Student: The target is a bacterial DUF2591 domain-containing protein: MPWTIENALNDDAIERTEETPTGYSFWLKGIPTEIRVVLAVNPTNCGFNFYLSHYIHTPTQAGKYCPSRPWGDYEAYALHLAVTAITQHYKEAITAGHKPNENWLIANQNSI

The starting antibody Fv, numbered sequentially along each chain, is: VH: QVQLQQSGTELKKPGASVKISCKATGYTFTEYTMEWIKQRPGHGLEWIGEIILLIGLINYNENFKGKATFTANTSSNTVYMQLSSLTSEDSAVYYCARTQTLRFLKYWGQGTLVTVSA VL: DIVMTQSQKFMSTSVGDRVSVTCKASQNVYNSLAWYQEKPGQSPKTLIYSATKRASGVPDRFTGSASGTDFTLTITNVQSEDLAEYFCQQLSGAPFTFGGGTKLEIK

Computed backbone of the complex, before any changes:
Amino acid sequence: MPWTIENALNDDAIERTEETPTGYSFWLKGIPTEIRVVLAVNPTNCGFNFYLSHYIHTPTQAGKYCPSRPWGDYEAYALHLAVTAITQHYKEAITAGHKPNENWLIANQNSI
Amino acid sequence: QVQLQQSGTELKKPGASVKISCKATGYTFTEYTMEWIKQRPGHGLEWIGEIILLIGLINYNENFKGKATFTANTSSNTVYMQLSSLTSEDSAVYYCARTQTLRFLKYWGQGTLVTVSA
Amino acid sequence: DIVMTQSQKFMSTSVGDRVSVTCKASQNVYNSLAWYQEKPGQSPKTLIYSATKRASGVPDRFTGSASGTDFTLTITNVQSEDLAEYFCQQLSGAPFTFGGGTKLEIK
């Protein structure tokens, strides 16, 4: 079943979402920081790149997670990959007993 | 009220270049993507490319690489398209258009007629 | 490039009729498809986005539908002001290609 925008944003870690002119914003439960996703076509492979306003670094990570392939074959899949690049690590920290902390989100100096 | 005001009609000779402006008002300029569209009678509409102002990214249609060059001036809320080495095939109406989301072109400029003749 | 085909270049209809303009994509475009109306002497105007969603201010007699790679713009109760050329555009992958257009004439 291919990803949809709705399914990509339907993640247990997300408190709310918002459509933006260039993509989507979402907020993690317990963290007031806006996380922005910009989606732009990838001219090399006909897919979509994603650009994140923040990277995540929780206590259960050795360092911040930087996606190695920040793109997907179509818009909703690229969005799904962007969302899970954040929520996967958030959930691991919550499962390990850590309380949500806005210091987990590190602003991307060279992006939005 | 969103408005896209383009520069006026251009009459050019083959081999010249032209620079078309598109001044945006009524919204936060850097938050939106600007697209450029070519319309020739009998050839329909062609997507030339886009400038994603928020992240400073420019995507060109392969058919227009080397022909079209996009720039922007964020202090004047204006995007520009330069067309180089003009030929009669470049005679067209050129539109700037602002996206609403990634899914459609909601606001269109009034168009700029470029005529290339000897 | 994704080819968008509007097989009928001209269509003729009468006020009050129902007409359908078709558009076929050469591959899956994931319903990232828009319909535009261009009246003589005017800039294009967006009618439909995401294949089926009506843009703000567009009368509900304009509807979009999709079946796989086949897309349809349906105009019910055609009015004289619907005299225009109608274009589809896919927005799934660059270059964002347009259909060749369909000119609708009203008798």

Tutor: Every structure and outcome here is a computational prediction, and none comes from an experiment.

Student: The first step is H:T101G, in the heavy chain's CDR-H3, where threonine rests against the target's E19. Does predicted binding go down?

Tutor: No, it stays about level, so the starting design remains the current lead. Glycine gives up that contact but forms a backbone-to-backbone hydrogen bond with target P21, which may offset the loss.

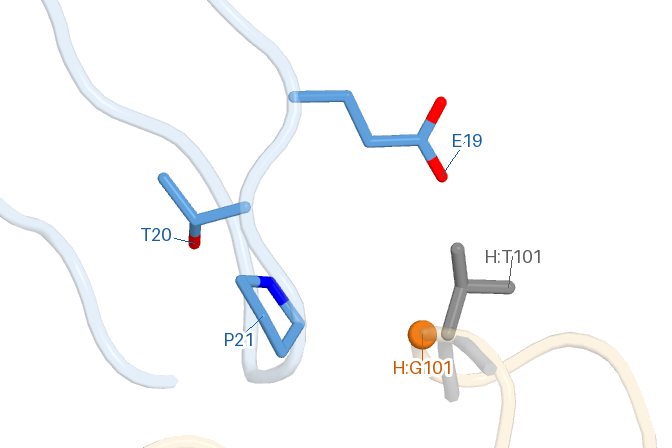
H:T101G is shown with the old side chain gray, the new residue orange, and target residues E19, T20 and P21 blue. Each close-up shows one of several predicted models, with close polar atoms joined by dashes; only those that persist from model to model count as bonds in the text.

Student: Keeping target residues unprefixed, H:I52 in CDR-H2 sits against A40. How does H:I52L fare against the current lead?

Tutor: About equally in the prediction, and it is not kept. Leucine meets T22 instead, as does H:L54, so moving the side chain's branch seems to exchange comparable contacts.

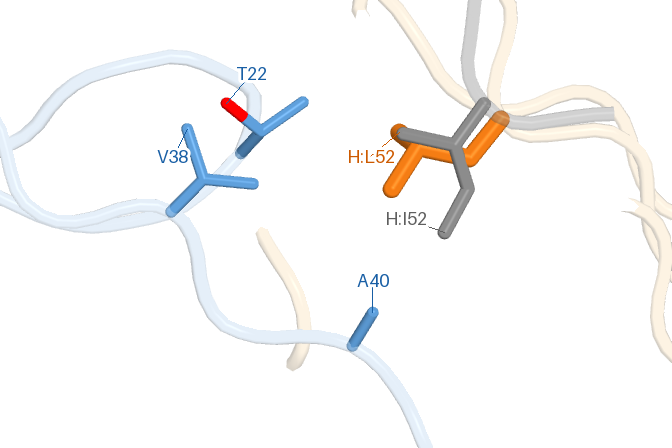
H:I52L is shown with target T22, V38 and A40.

Student: H:L57 grazes A40 and Y51, and H:R103 forms a salt bridge with E75. Would H:L57Y + H:R103L help or hurt?

Tutor: Hurt, badly, according to the prediction. No reliable binding arrangement emerges. Leucine cannot form the salt bridge, but the bulkier tyrosine could also be responsible.

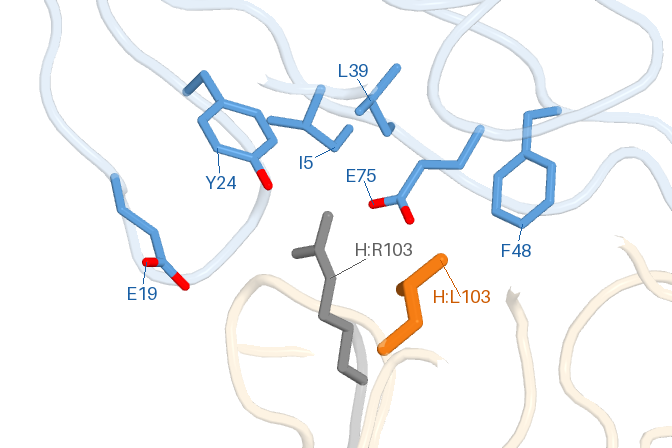
H:R103L is shown with target residues including F48 and E75.

Student: In CDR-H3, H:T99 brushes P21 and H:T101 contacts E19. Does modelled binding drop with H:T99V + H:T101P?

Tutor: Yes, it drops, and the complex is too uncertain to read contacts from. Both replacements remove a hydroxyl, and proline restricts the backbone, but the cause is unresolved.

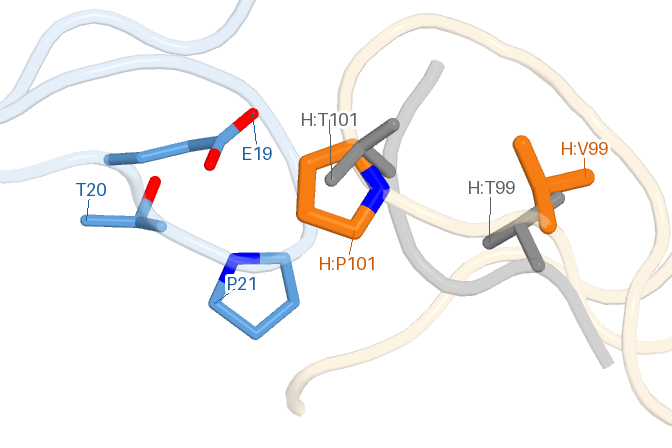
H:T99V + H:T101P is shown with target E19, T20 and P21.

Student: H:L54 leans on I112, while L:S92, in the light chain's CDR-L3, just reaches F48. How does H:L54M + L:S92Y compare?

Tutor: It is predicted to fare far worse, with no dependable placement on the target. Tyrosine might crowd the space near F48, or flexible methionine might fit less snugly than leucine.

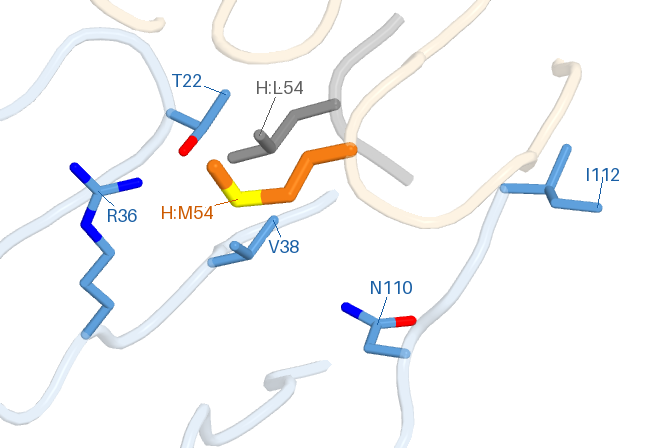
H:L54M is shown with target residues including T22, V38 and I112.

Student: L:G93 in CDR-L3 lightly touches C46. Would L:G93P help or hurt the interaction?

Tutor: It is expected to hurt. The binding geometry is uncertain, but this loop may need glycine's small size or backbone angles that proline cannot adopt.

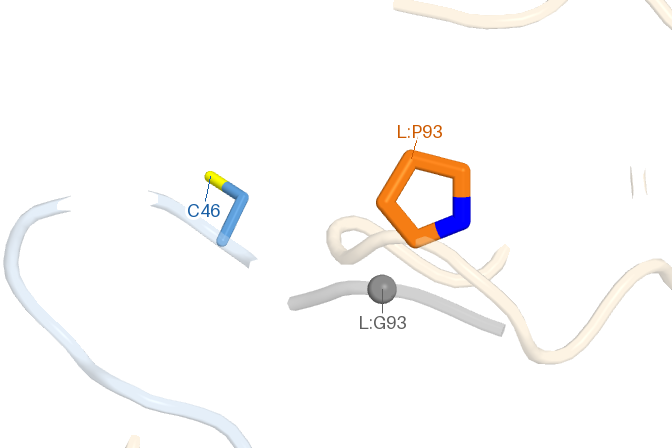
L:G93P is shown with target C46.

Student: H:T33 in CDR-H1 skims T22, H:I52 contacts A40, and H:T99 brushes P21. Does H:T33V + H:I52R + H:T99I lower predicted binding?

Tutor: Yes, sharply, and no trustworthy complex results. Putting charged arginine at a hydrophobic contact is one plausible cause, though the replacements cannot be separated.

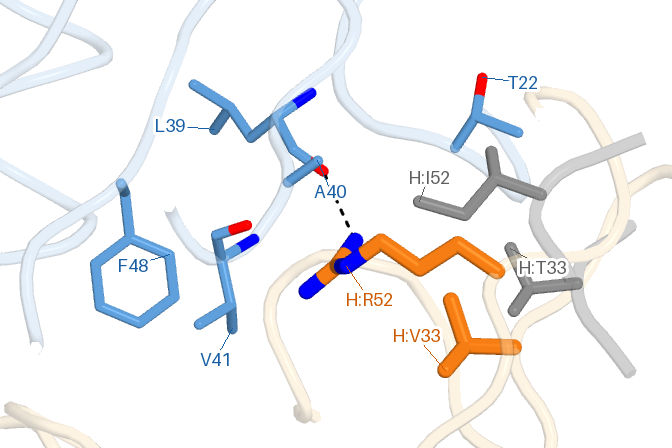
H:T33V + H:I52R is shown with target residues including T22, A40 and V41.

Student: H:L57 grazes A40 and Y51, and L:Y30 in CDR-L1 lies against Y74. How does H:L57Q + L:Y30E fare?

Tutor: Far worse in the prediction, so the starting design is still the current lead. New contacts cannot be assigned confidently. Both side chains become more polar, which may suit those aromatic neighbours poorly.

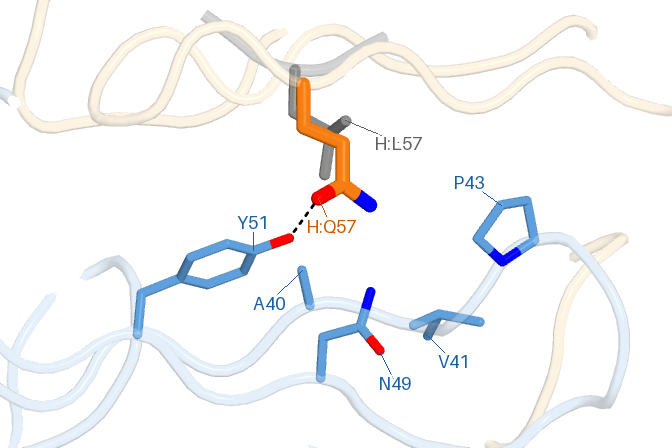
H:L57Q is shown with target residues including A40 and Y51.

Student: H:T101 contacts E19, while in CDR-L3, L:L91 skims F48 and L:A94 rests on V41. Would H:T101P + L:L91A + L:A94S help or hurt?

Tutor: It helps predicted binding and becomes the current lead. H:P101 lies along E19, T20 and P21, both light-chain positions keep their contacts, and L:I2 gains one with C46. The proline ring may suit this stretch of the target, but it also appears in an earlier losing pair, so any benefit seems to depend on context.

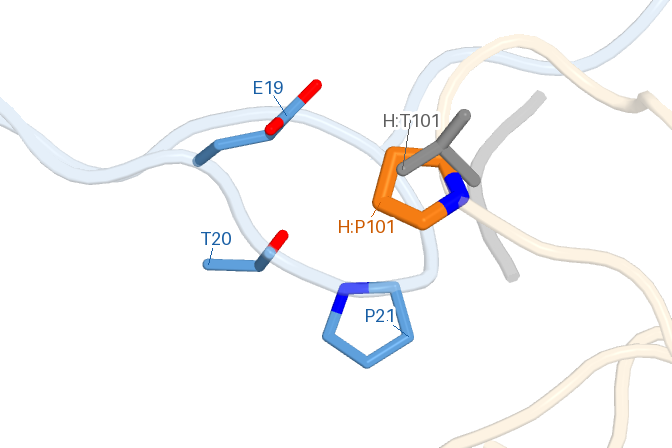
H:T101P is shown with target E19, T20 and P21.

Student: H:I52 contacts A40, and H:F104 in CDR-H3 has no consistent target partner. Does computed binding go down with H:I52L + H:F104R?

Tutor: No, it goes up, and both replacements join the current lead. H:R104 forms a salt bridge with E19, H:L52 meets T22, and H:P101 extends to G23 and Y24, although CDR-H2 loses contacts with I112, V38 and Y51. Since H:I52L alone is neutral in the starting design, the new charge pair is the likelier explanation.

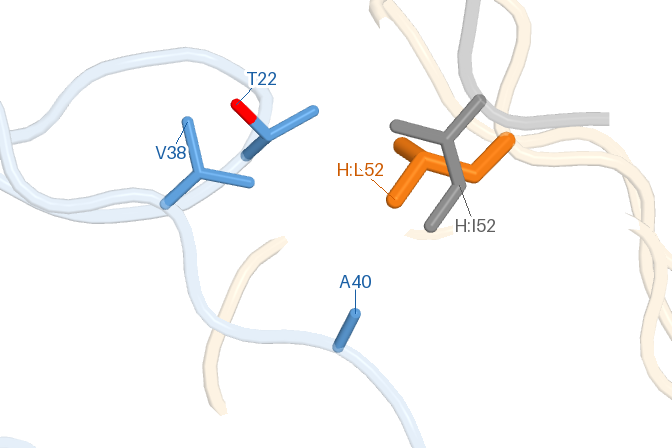
H:I52L is shown with target T22, V38 and A40.

Student: H:T99 still only brushes P21. How does H:T99V fare by itself?

Tutor: It fares better in the prediction and is carried forward. Valine also scarcely reaches P21, so its own contacts do not explain the gain. Elsewhere, H:R103 settles against F48 and L:Y30 against D73, suggesting an indirect effect on loop positioning. The current lead now contains the once unfavorable H:T99V + H:T101P pair, in different surroundings.

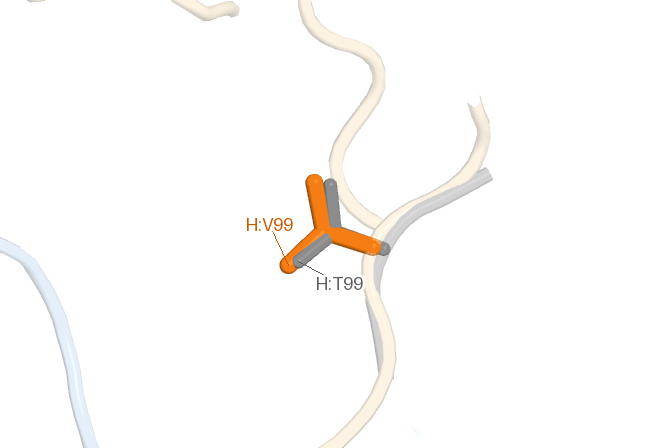
H:T99V is shown with no target residue close enough to draw.

Student: L:Y30 contacts P2, D73 and Y74, L:N31 touches P2, and L:K53 in CDR-L2 forms a salt bridge with E6. Would L:Y30Q + L:N31R + L:K53R help or hurt?

Tutor: It hurts predicted binding greatly. L:Q30 loses D73 and L:R31 hardly reaches P2. The E6 bridge survives and L:S94 gains a backbone hydrogen bond with C46, but looser CDR-L1 packing may outweigh that.

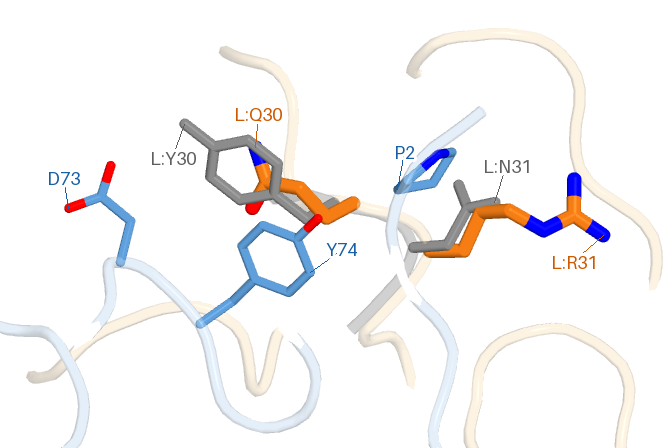
L:Y30Q + L:N31R is shown with target P2, D73 and Y74.

Student: L:Y30 has those same partners, and L:S92 lightly touches C46, G47, F48, D73 and Y74. Does predicted binding fall with L:Y30F + L:S92T?

Tutor: No, it stays about level, and the current lead stands. Threonine keeps the light contacts, while phenylalanine holds P2 and Y74 but loses D73. This suggests that the ring matters more than its hydroxyl or the D73 contact.

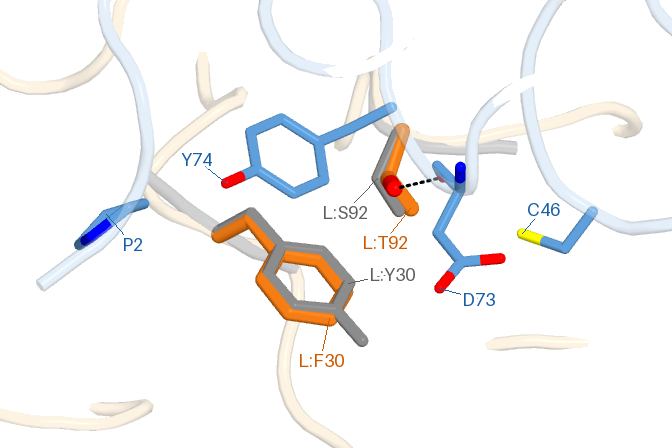
L:Y30F + L:S92T is shown with target P2, C46, D73 and Y74.

Student: H:E31 rests on P21 and H:N59 on V41. H:L102 contacts I5 and E75, with a backbone hydrogen bond to the latter. How does H:E31D + H:N59S + H:L102F fare?

Tutor: Far worse, by prediction. Those contacts persist, serine adds P43 and a hydrogen bond to V41's backbone, and phenylalanine adds Y24 and A76. However, H:P101 loses E19 and Y24, and H:L54 loses T22. The larger ring may displace its proline neighbour, though no replacement is isolated here.

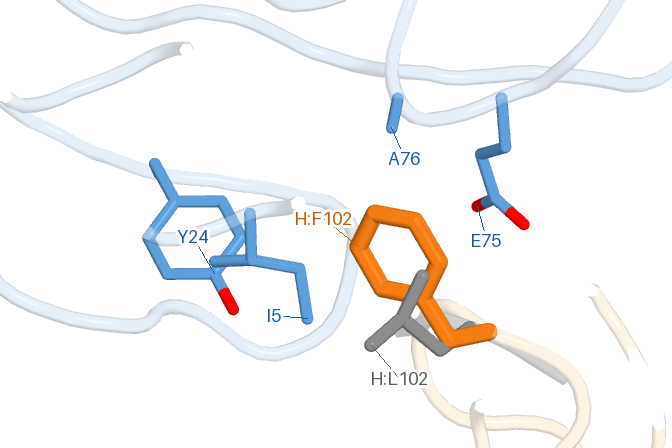
H:L102F is shown with target I5, Y24, E75 and A76.

Student: H:V99 brushes P21, L:N31 contacts P2, and L:S32 skims Y74. Would H:V99G + L:N31T + L:S32G help or hurt?

Tutor: It is expected to hurt severely, and no convincing bound arrangement appears. The glycines might loosen CDR-H3 and CDR-L1, making their binding shapes harder to hold.

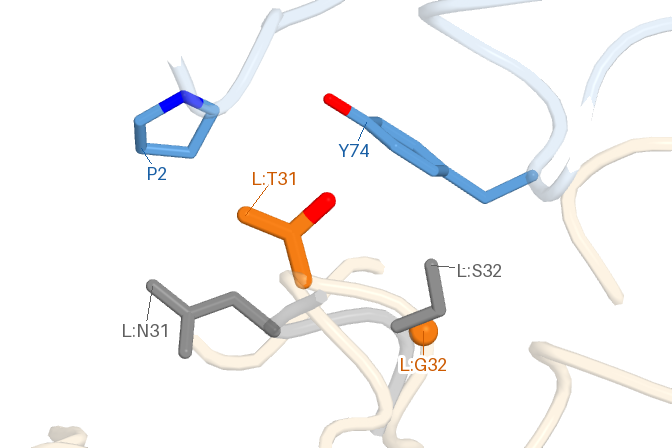
L:N31T + L:S32G is shown with target P2 and Y74.

Student: H:N59 contacts V41, H:P101 lies against E19, P21 and Y24, and L:K53 pairs with E6. Does H:N59K + H:P101Y + L:K53R reduce modelled binding?

Tutor: Yes, greatly. Lysine gains hydrogen bonds to the backbones of N42 and N45, the E6 bridge stays, and H:R103 regains its bridge to E75. But tyrosine keeps only E19, H:E31 loses P21, H:L102 loses its hydrogen bond, and H:R103 leaves F48. A bulky residue at H:101 may unseat the loop.

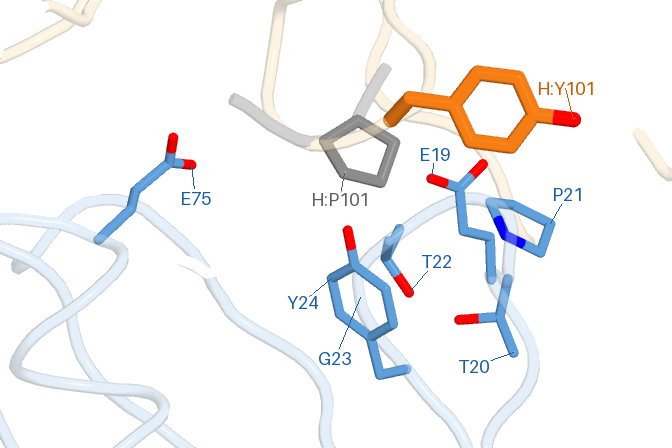
H:P101Y is shown with target residues including E19, P21 and Y24.

Student: H:P101 has those same partners, H:L102 holds I5 and E75, and L:G93 grazes C46. How does H:P101G + H:L102A + L:G93K fare?

Tutor: It is predicted to fare far worse, with contacts too uncertain to describe. Trimming CDR-H3 probably removes useful packing, and lysine may be awkward in place of the light-chain glycine.

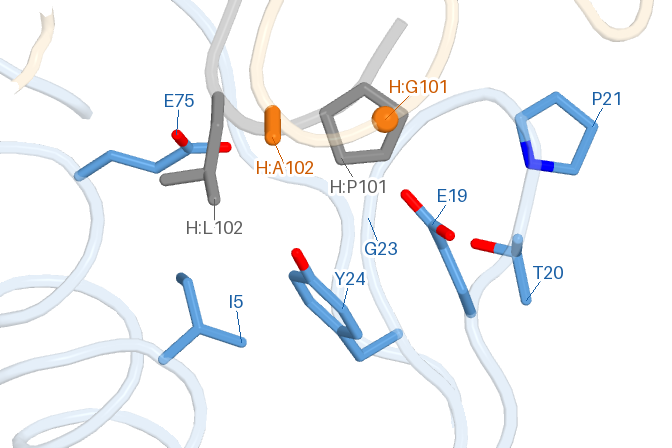
H:P101G + H:L102A is shown with target residues including I5, E19, P21 and E75.

Student: Which design is best overall?

Tutor: The one carrying H:I52L + H:T99V + H:T101P + H:F104R + L:L91A + L:A94S. Its predicted binding is far better than the starting design's, and its interface is modelled confidently.

Its sequence is: VH: QVQLQQSGTELKKPGASVKISCKATGYTFTEYTMEWIKQRPGHGLEWIGEILLLIGLINYNENFKGKATFTANTSSNTVYMQLSSLTSEDSAVYYCARVQPLRRLKYWGQGTLVTVSA VL: DIVMTQSQKFMSTSVGDRVSVTCKASQNVYNSLAWYQEKPGQSPKTLIYSATKRASGVPDRFTGSASGTDFTLTITNVQSEDLAEYFCQQASGSPFTFGGGTKLEIK

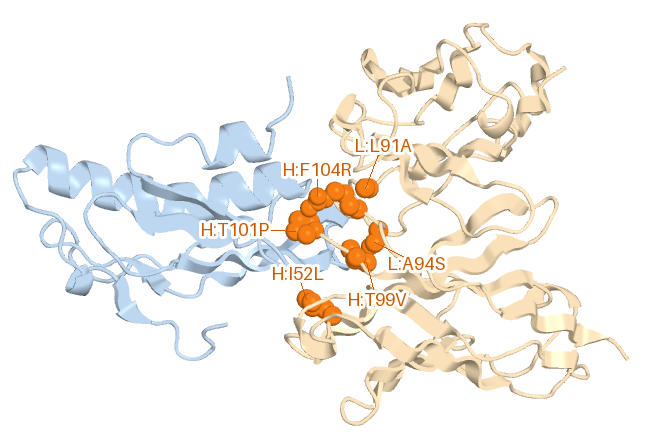
The final complex shows the target in pale blue and the binder in pale orange, with side chains that differ from the start as orange spheres.

Student: What does this target want from a binder?

Tutor: The predictions favor a closely fitted CDR-H3: compact proline at H:101 against E19, P21 and Y24, leucine at H:102 against I5 and E75, and H:R103 against F48, with valine at H:99 apparently helping indirectly. They also favor positive charges at H:104 and L:53, facing E19 and E6.

Around these, aliphatic H:L52, H:L54 and H:I55 cover T22, V38 and Y51, while H:E31 and H:Y32 meet P21 and H:N59 meets V41. Aromatic rings appear to suit L:30, against P2 and Y74, and L:96, against V41 and F48.

The predictions argue against proline at L:93. Less certainly, because these come in combinations, they disfavor tyrosine at H:101, resizing H:L102, arginine at H:52, leucine at H:103, losing the ring at L:30, and glycine at H:99 or L:32. Extra hydrogen bonds elsewhere do not appear to compensate for disturbed CDR-H3 or CDR-L1 packing.